A tyrosine on one of the target's helices lay in the middle of the binding site, with a β-sheet rich in histidines to one side and a helical surface bearing glutamates to the other. The target was a relaxase/mobilization nuclease domain-containing protein from Flavobacteriaceae, possibly a single domain of it, and the binder was a nanobody of 122 residues. All structures and outcomes described here were in silico predictions, with binding judged by a model's score for the interface and never measured.

The target sequence was: MIIKSKSIKSKKALENTIRYILTKENQKELGFIMNKFIKGDRNFDKQMQEAKTDLVKQEQILEKRIQNMVKQFESNELKRKVQRSNANRAYHEIVSFHKSDTDKLPKKVLLKIARKYAKERSPNSMVISTMHSDKDHLHIHNVISALEFATGKPVRLSRKEFKDVKIRMEQFQEKELGLEHSKVNHSKKKRTDVTA

The starting nanobody was: QVQLVESGGGLVQPGGSLRLSCAASGFTLEYVDVGWYRQAPGKQRELVARFMHLGLTSYADSVKGRFTISGDNAKNTVYLQMNSLKPEDTAVYYCNAERPGLRKLDGERNYWGQGTQVTVSS

Residues were numbered sequentially along each chain, without an antibody numbering scheme. In the starting model, the central tyrosine, target Y20, was met by all three binding loops, through D33 of CDR1, H53 of CDR2 and P100 of CDR3. CDR2 also lay across the sheet, while CDR3 reached the helical surface around target L55 and E59. Each step was compared with the best design up to that point, termed the reference.

The first step combined E30F and Y31R in CDR1, and predicted affinity fell. Binder E30 had formed a salt bridge with target K6, and Y31 had rested against target N16. The variant could not be placed on the target with confidence, so its contacts were unknown. Exchanging an acid for a hydrophobic ring while adding a cation may have suited this lysine-bearing region poorly, but the two effects could not be separated. Neither mutation was kept.

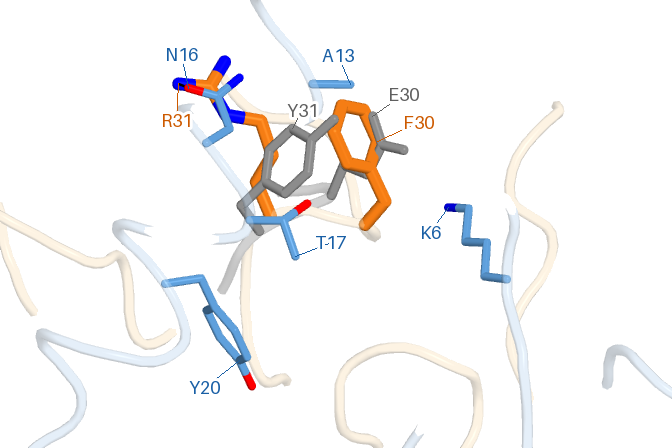
E30F and Y31R near target K6, A13, N16, T17 and Y20, with old side chains in gray, new ones in orange and target residues in blue. Only one of the repeated predictions is pictured each time, with dashes for its possible hydrogen bonds; the description keeps to bonds found in a majority of the models.

H53F, in CDR2, was predicted to be neutral. The histidine had packed against target Y20 and H92 and made a hydrogen bond to the latter. Phenylalanine preserved the packing and extended it to target T17, but had no polar group for the bond. The gain and the loss may have roughly cancelled, and the reference retained histidine.

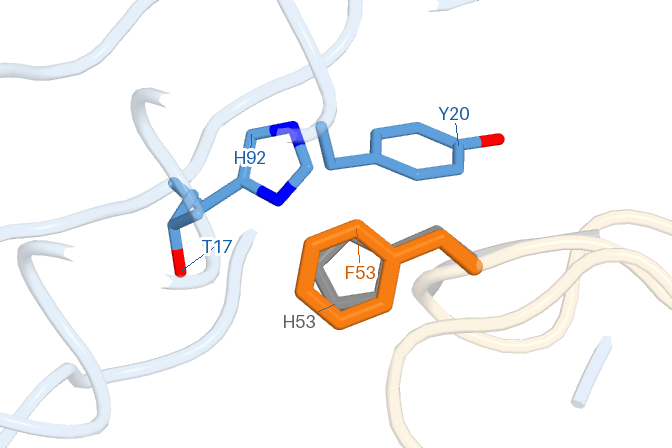
H53F beside target T17, Y20 and H92.

R109K, in CDR3, left the score essentially unchanged. Arginine had formed a salt bridge with E25 in a target loop, whereas the shorter lysine found no lasting partner. The bridge therefore seemed to contribute little, as is common for ion pairs exposed to water. The mutation was not adopted.

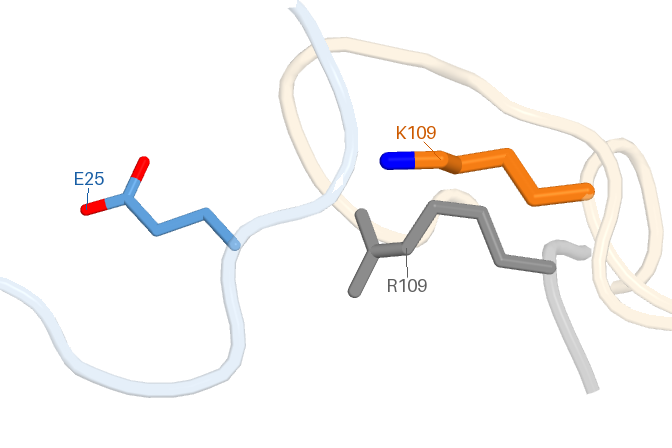
R109K and target E25.

With G101K, the modelled interface deteriorated. This CDR3 glycine had only grazed target T23, and the lysine variant yielded no reliable binding geometry. A long, charged side chain may have lacked room so close to the helix, or the loop may have needed a backbone conformation that glycine adopts more readily. Glycine was retained.

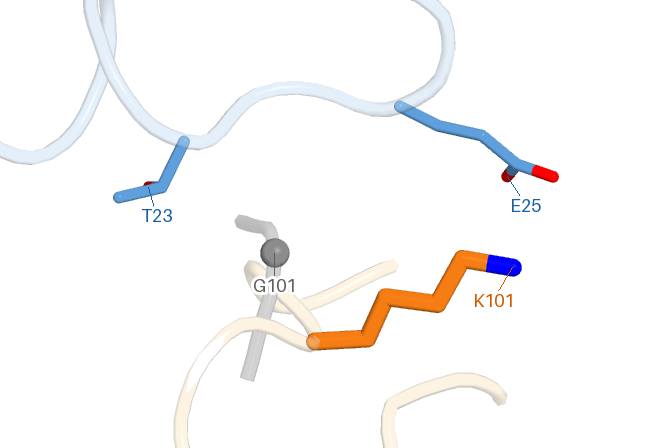
G101K near target T23 and E25, with the variant superimposed on the earlier design's pose.

L54G, in CDR2, was superior by the score. Leucine had packed against target K6, H92 and I94 on the sheet, which glycine merely brushed. The bridge from binder E30 to target K6 disappeared as well, along with the contacts of binder H53 with target H92. In exchange, framework residue L47 came against target K135 and binder R50 against target D134, although R50 also approached the like charge of target K24. Removing the side chain apparently let the nanobody settle differently and engage more of its body. L54G entered the reference.

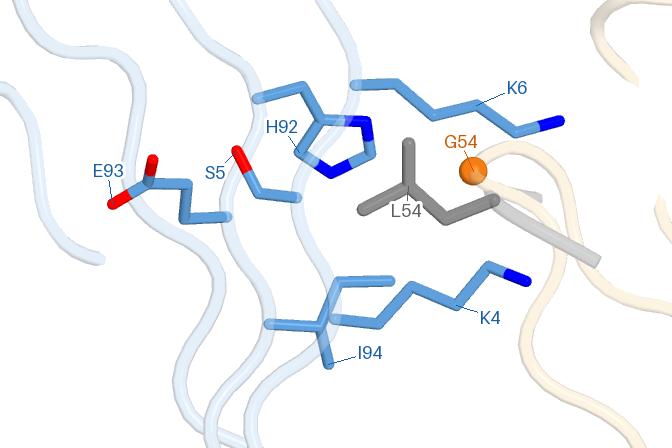
L54G over target K4, K6, H92 and I94.

The next step, L56K, was predicted to be strongly deleterious. This CDR2 leucine had lain on target I94, S96 and H139, and with lysine in its place no dependable pose emerged. Covering the hydrophobic I94 with a charged group would cost hydration energy, and the nearby target K4 could have added repulsion. Leucine stayed.

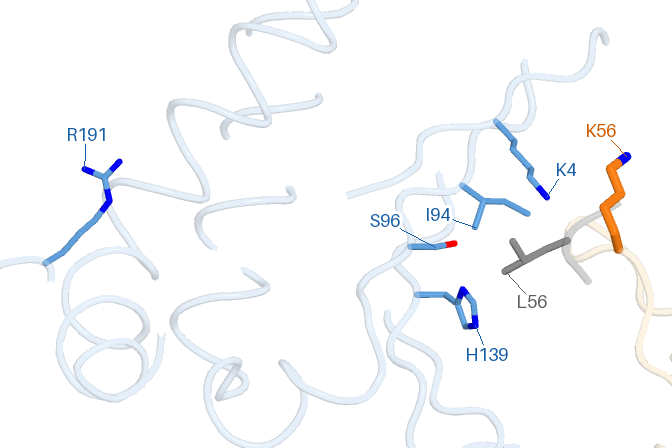
L56K among target K4, I94, S96, H139 and R191.

Predicted affinity rose with K104Y in CDR3. Lysine had made only glancing contact with target L55. Tyrosine packed against L55, V56 and E59 and formed a backbone hydrogen bond to E59. Its neighbours engaged too: binder L105 gained a backbone bond to the same glutamate, and L102 reached target T23 and E63 while leaving Q58. Across the site, binder L56 lost touch with target S96. A broad ring plausibly covered the nonpolar patch better than a flexible cation and helped seat the loop along the helix. The mutation was carried forward.

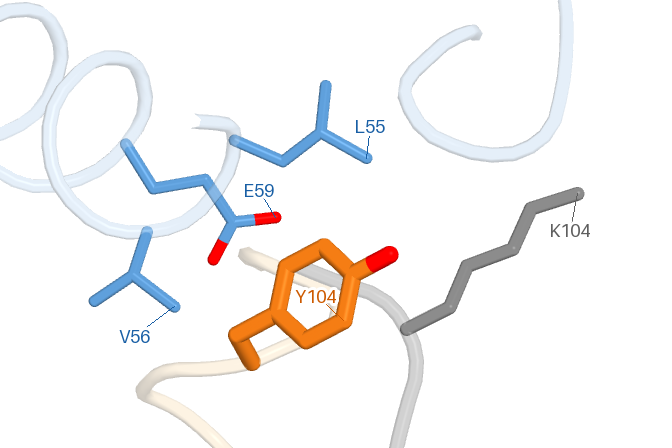
K104Y against target L55, V56 and E59, with the old binder superimposed on the new pose.

The pair L102Q and R103P proved far inferior by the score. Binder L102 had been nestled among target T23, E59, L62 and E63, and the backbone of R103 had been hydrogen-bonded to E59. The model offered no trustworthy placement for the variant. Glutamine would have made a hydrophobic contact polar, while proline lacks an amide hydrogen and restricts the backbone. Either could have unseated CDR3, and both were discarded.

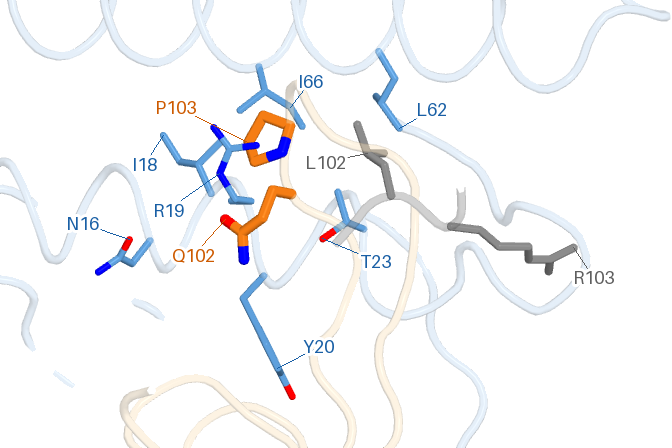
L102Q and R103P near target R19, Y20, T23, L62 and I66, with the variant superimposed on the earlier design's pose.

M52G, in CDR2, caused the modelled interface to deteriorate sharply. Methionine had reached target D134 and H139, whereas glycine scarcely met the target, making only faint contact with Y20. Binder H53 regained its packing on target H92, but this did not compensate. The long, pliable methionine probably filled a space over the sheet that was left empty without it, and it was retained.

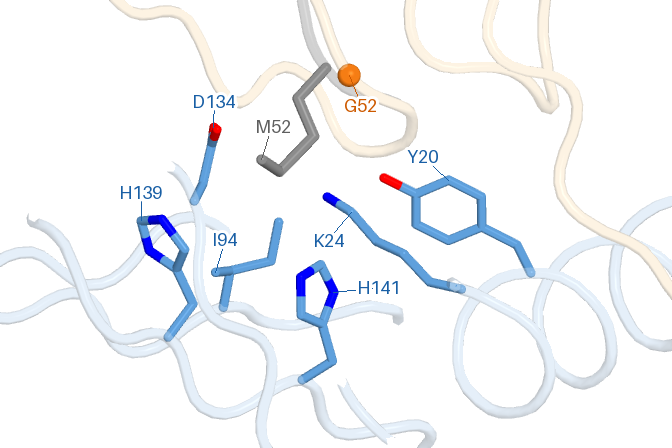
M52G with target Y20, K24, I94, D134, H139 and H141.

H53Y and L102Y, introduced together, were predicted to be beneficial. Binder H53 had been packing only on target Y20, and tyrosine added T17 and H92, with a hydrogen bond to T17. In CDR3, Y102 preserved the leucine's contacts with target T23, E59, L62 and E63 and added a hydrogen bond to E63. Both sites thus received a ring with a polar tip, a reasonable match for surfaces of mixed character. The earlier neutral result with phenylalanine hinted that the hydroxyl mattered at 53, but it came from a different background, and the credit could not be divided. Both mutations joined the reference.

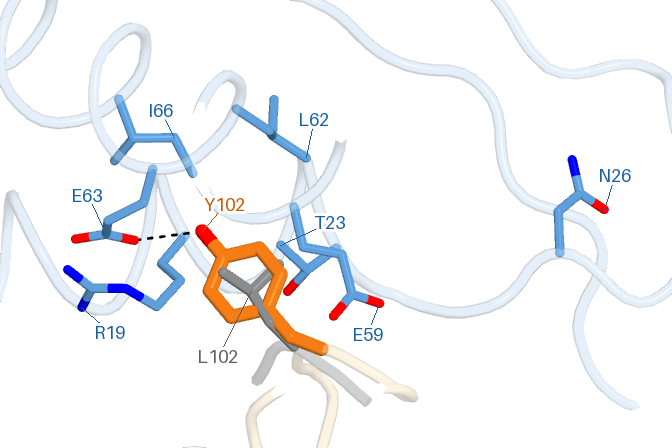
L102Y among target R19, T23, E59, L62, E63 and I66.

Y102I brought a steep fall in predicted affinity. Isoleucine packed only on target Q58 and L62, giving up the tyrosine's contacts with T23, E59 and E63. Binder R103 and Y104 lost their backbone bonds to E59, and Y104 left target L55. A new salt bridge from R103 to E59 did not make up the difference. Since leucine had been accommodated here, the difficulty was probably the β-branched shape of isoleucine more than its hydrophobicity. Tyrosine was kept.

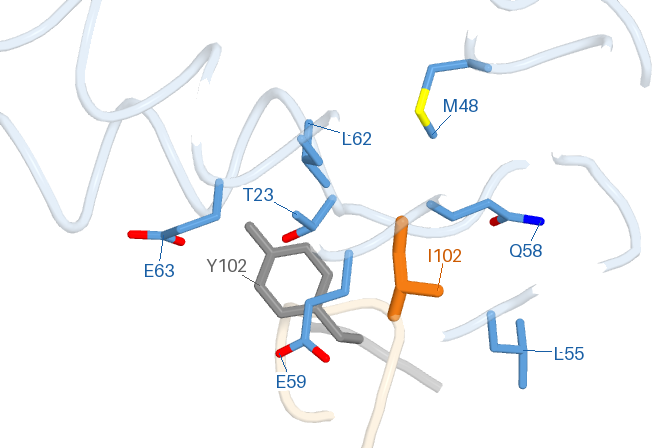
Y102I with target T23, Q58, E59, L62 and E63.

The combination of Y102G and L105F was likewise predicted to be highly deleterious. Glycine kept only a trace of contact with target E59. Binder L105 had packed on target E59 and Q60 and bonded to E59 through its backbone, but phenylalanine made no persistent contact. Between them, Y104 lost its hold on target L55 and E59. The segment appeared to have peeled away from the helix, though the share of each mutation was unresolved, and neither was retained.

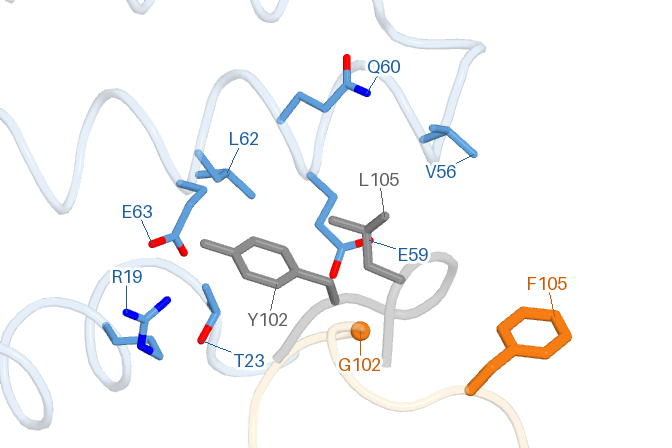
Y102G and L105F near target T23, V56, E59, Q60, L62 and E63.

M52L with G54H, both in CDR2, was markedly inferior by the score. Leucine only skimmed target K24 and D134, where methionine had packed on D134 and H139. Histidine at 54 gained packing on target K6 and H92 and a hydrogen bond to H92, while binder R109 lost its bridge to target E25. The result was consistent with a need for reach at 52 and little bulk at 54, without isolating either, and it showed that added local contacts did not guarantee a better prediction. The reference stood.

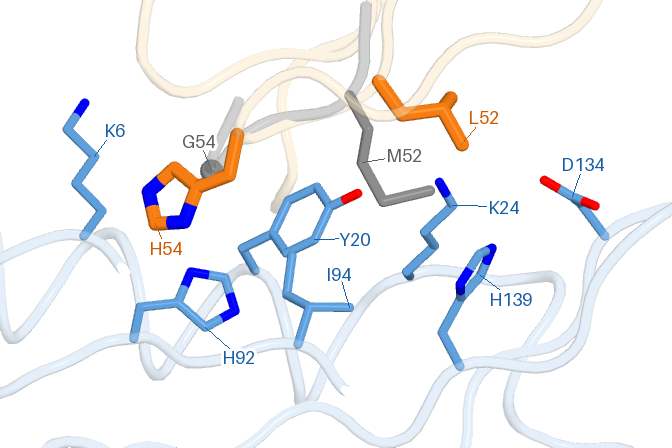
M52L and G54H with target K6, K24, H92, I94, D134 and H139.

The modelled interface deteriorated greatly with D106S in CDR3. Neither aspartate nor serine made sustained contact with the target, yet binder Y102 lost its packing and hydrogen bond with target E63, and Y104 lost target L55. The aspartate may have supported the loop's conformation from within the nanobody, although the contacts did not establish how. It was left in place.

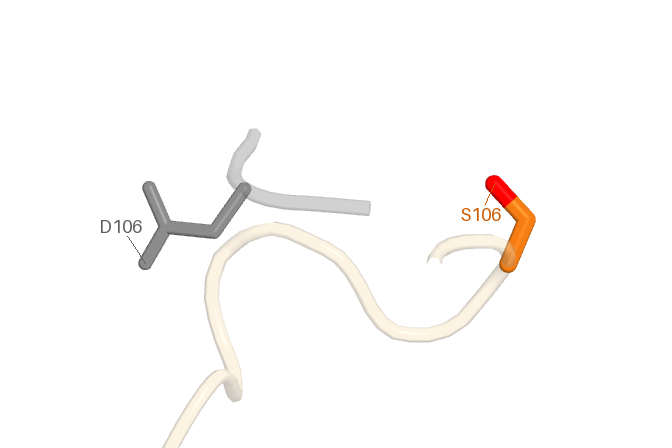
D106S, with the old binder superimposed on the new pose and no target residue close enough to be drawn.

L29F, in CDR1, raised predicted affinity. Neither side chain held a contact with the target, and the only addition was packing between binder M52 and target H141. This position commonly faces into the antibody fold, so a larger ring might have adjusted the neighbouring loops, but the contacts alone did little to explain the gain. L29F was incorporated into the reference.

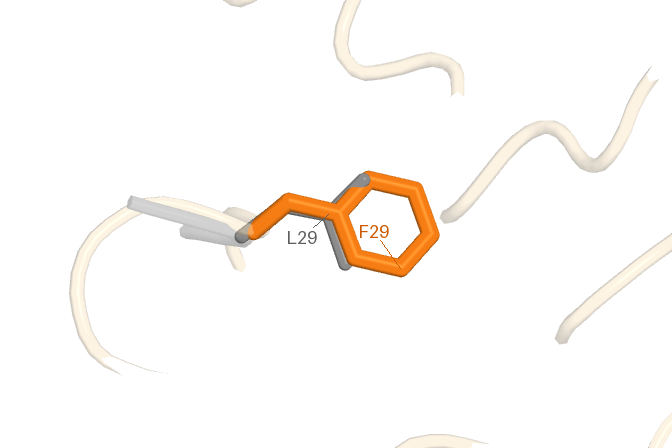
L29F, with no target residue close enough to be drawn.

Y31D, also in CDR1, was predicted to be severely deleterious. Tyrosine had lain against target A13 and N16, whereas aspartate came only marginally into contact with N16 and Y20. Binder M52 also withdrew from target H141. A short, strongly hydrated carboxylate was presumably a poor replacement for a ring covering this uncharged patch of helix, and the mutation was rejected.

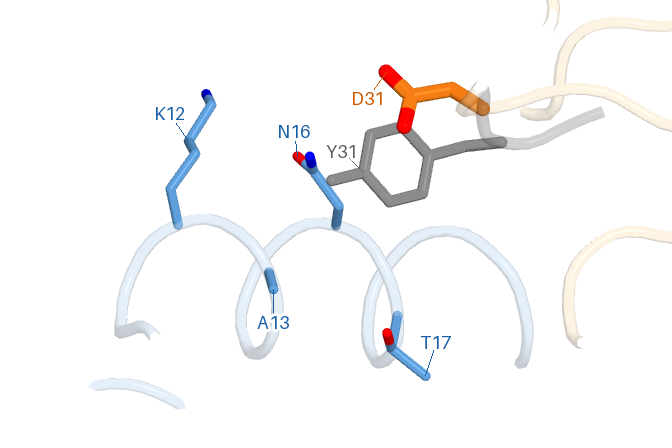
Y31D beside target K12, A13, N16 and T17.

Y102R was inferior by the score. Arginine packed on target E63 alone, losing the hydrogen bond and the contacts with T23, E59 and L62, while binder L56 regained target S96. Despite the two nearby glutamates, no salt bridge appeared at this position. The site seemed to reward filling the space between the helices more than complementary charge, and Y102 remained.

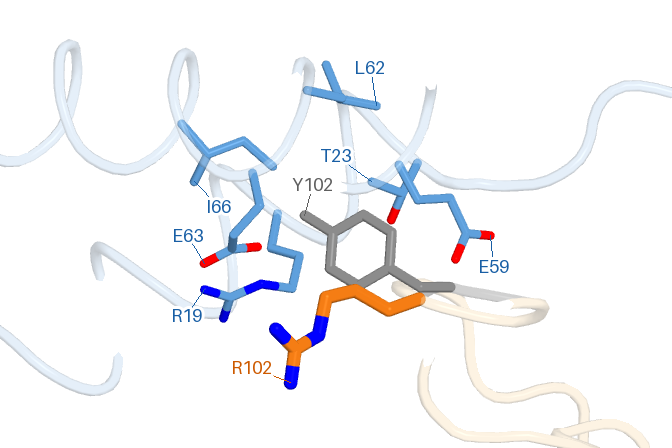
Y102R among target R19, T23, E59, L62, E63 and I66.

When D33Y was paired with M52T, predicted affinity fell drastically. Binder D33 had packed against and hydrogen-bonded to target Y20 and formed a salt bridge with K24, albeit near the like charge of D134. M52 had spanned target I94, D134, H139 and H141. The variant's position on the target was too uncertain to interpret. Tyrosine would have removed the ion pair and added bulk, and threonine would have lacked methionine's reach, so either could have been responsible. Neither was kept.

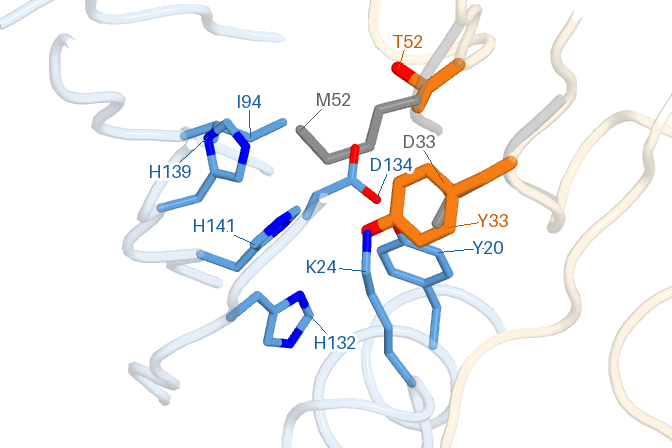
D33Y and M52T near target Y20, K24, I94, D134, H139 and H141, with the variant superimposed on the earlier design's pose.

The best design overall carried L29F, H53Y, L54G, L102Y and K104Y. It was far superior to the start by the score, and its interface was modelled with confidence.

Its sequence was: QVQLVESGGGLVQPGGSLRLSCAASGFTFEYVDVGWYRQAPGKQRELVARFMYGGLTSYADSVKGRFTISGDNAKNTVYLQMNSLKPEDTAVYYCNAERPGYRYLDGERNYWGQGTQVTVSS

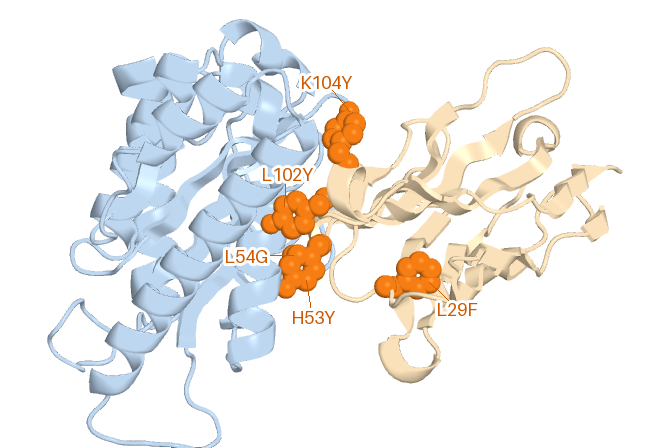
The whole final complex, with the target in pale blue, the binder in pale orange and the side chains that differ from the start as orange spheres.

Taken together, the predictions favored a binder that engaged three adjoining surfaces. Around target Y20, they favored aromatic residues at binder positions 31 and 53, the latter with a hydroxyl for target T17, together with glycine at 101 beside target T23. D33 paired with target Y20 and K24, although it was never tested alone. Over the sheet, they favored a long, flexible methionine at 52, glycine at 54 and hydrophobic leucine at 56, with binder Y37, L47 and R50 meeting the target around D134 and K135. Along the glutamate-bearing helix, they favored tyrosines at 102 and 104, with the backbone of residues 103 to 105 bonded to target E59. F29 and D106 were preferred despite making no steady contact, presumably for their effect on loop shape.

The predictions disfavored charged replacements at 31, 56, 101 and 102, shorter side chains at 52, bulk at 54, and changes that drew CDR3 away from its helix. The salt bridges from binder E30 and R109 appeared dispensable. What the modelled site mainly rewarded was well-fitted packing, supported by hydrogen bonds from tyrosine hydroxyls and the loop backbone.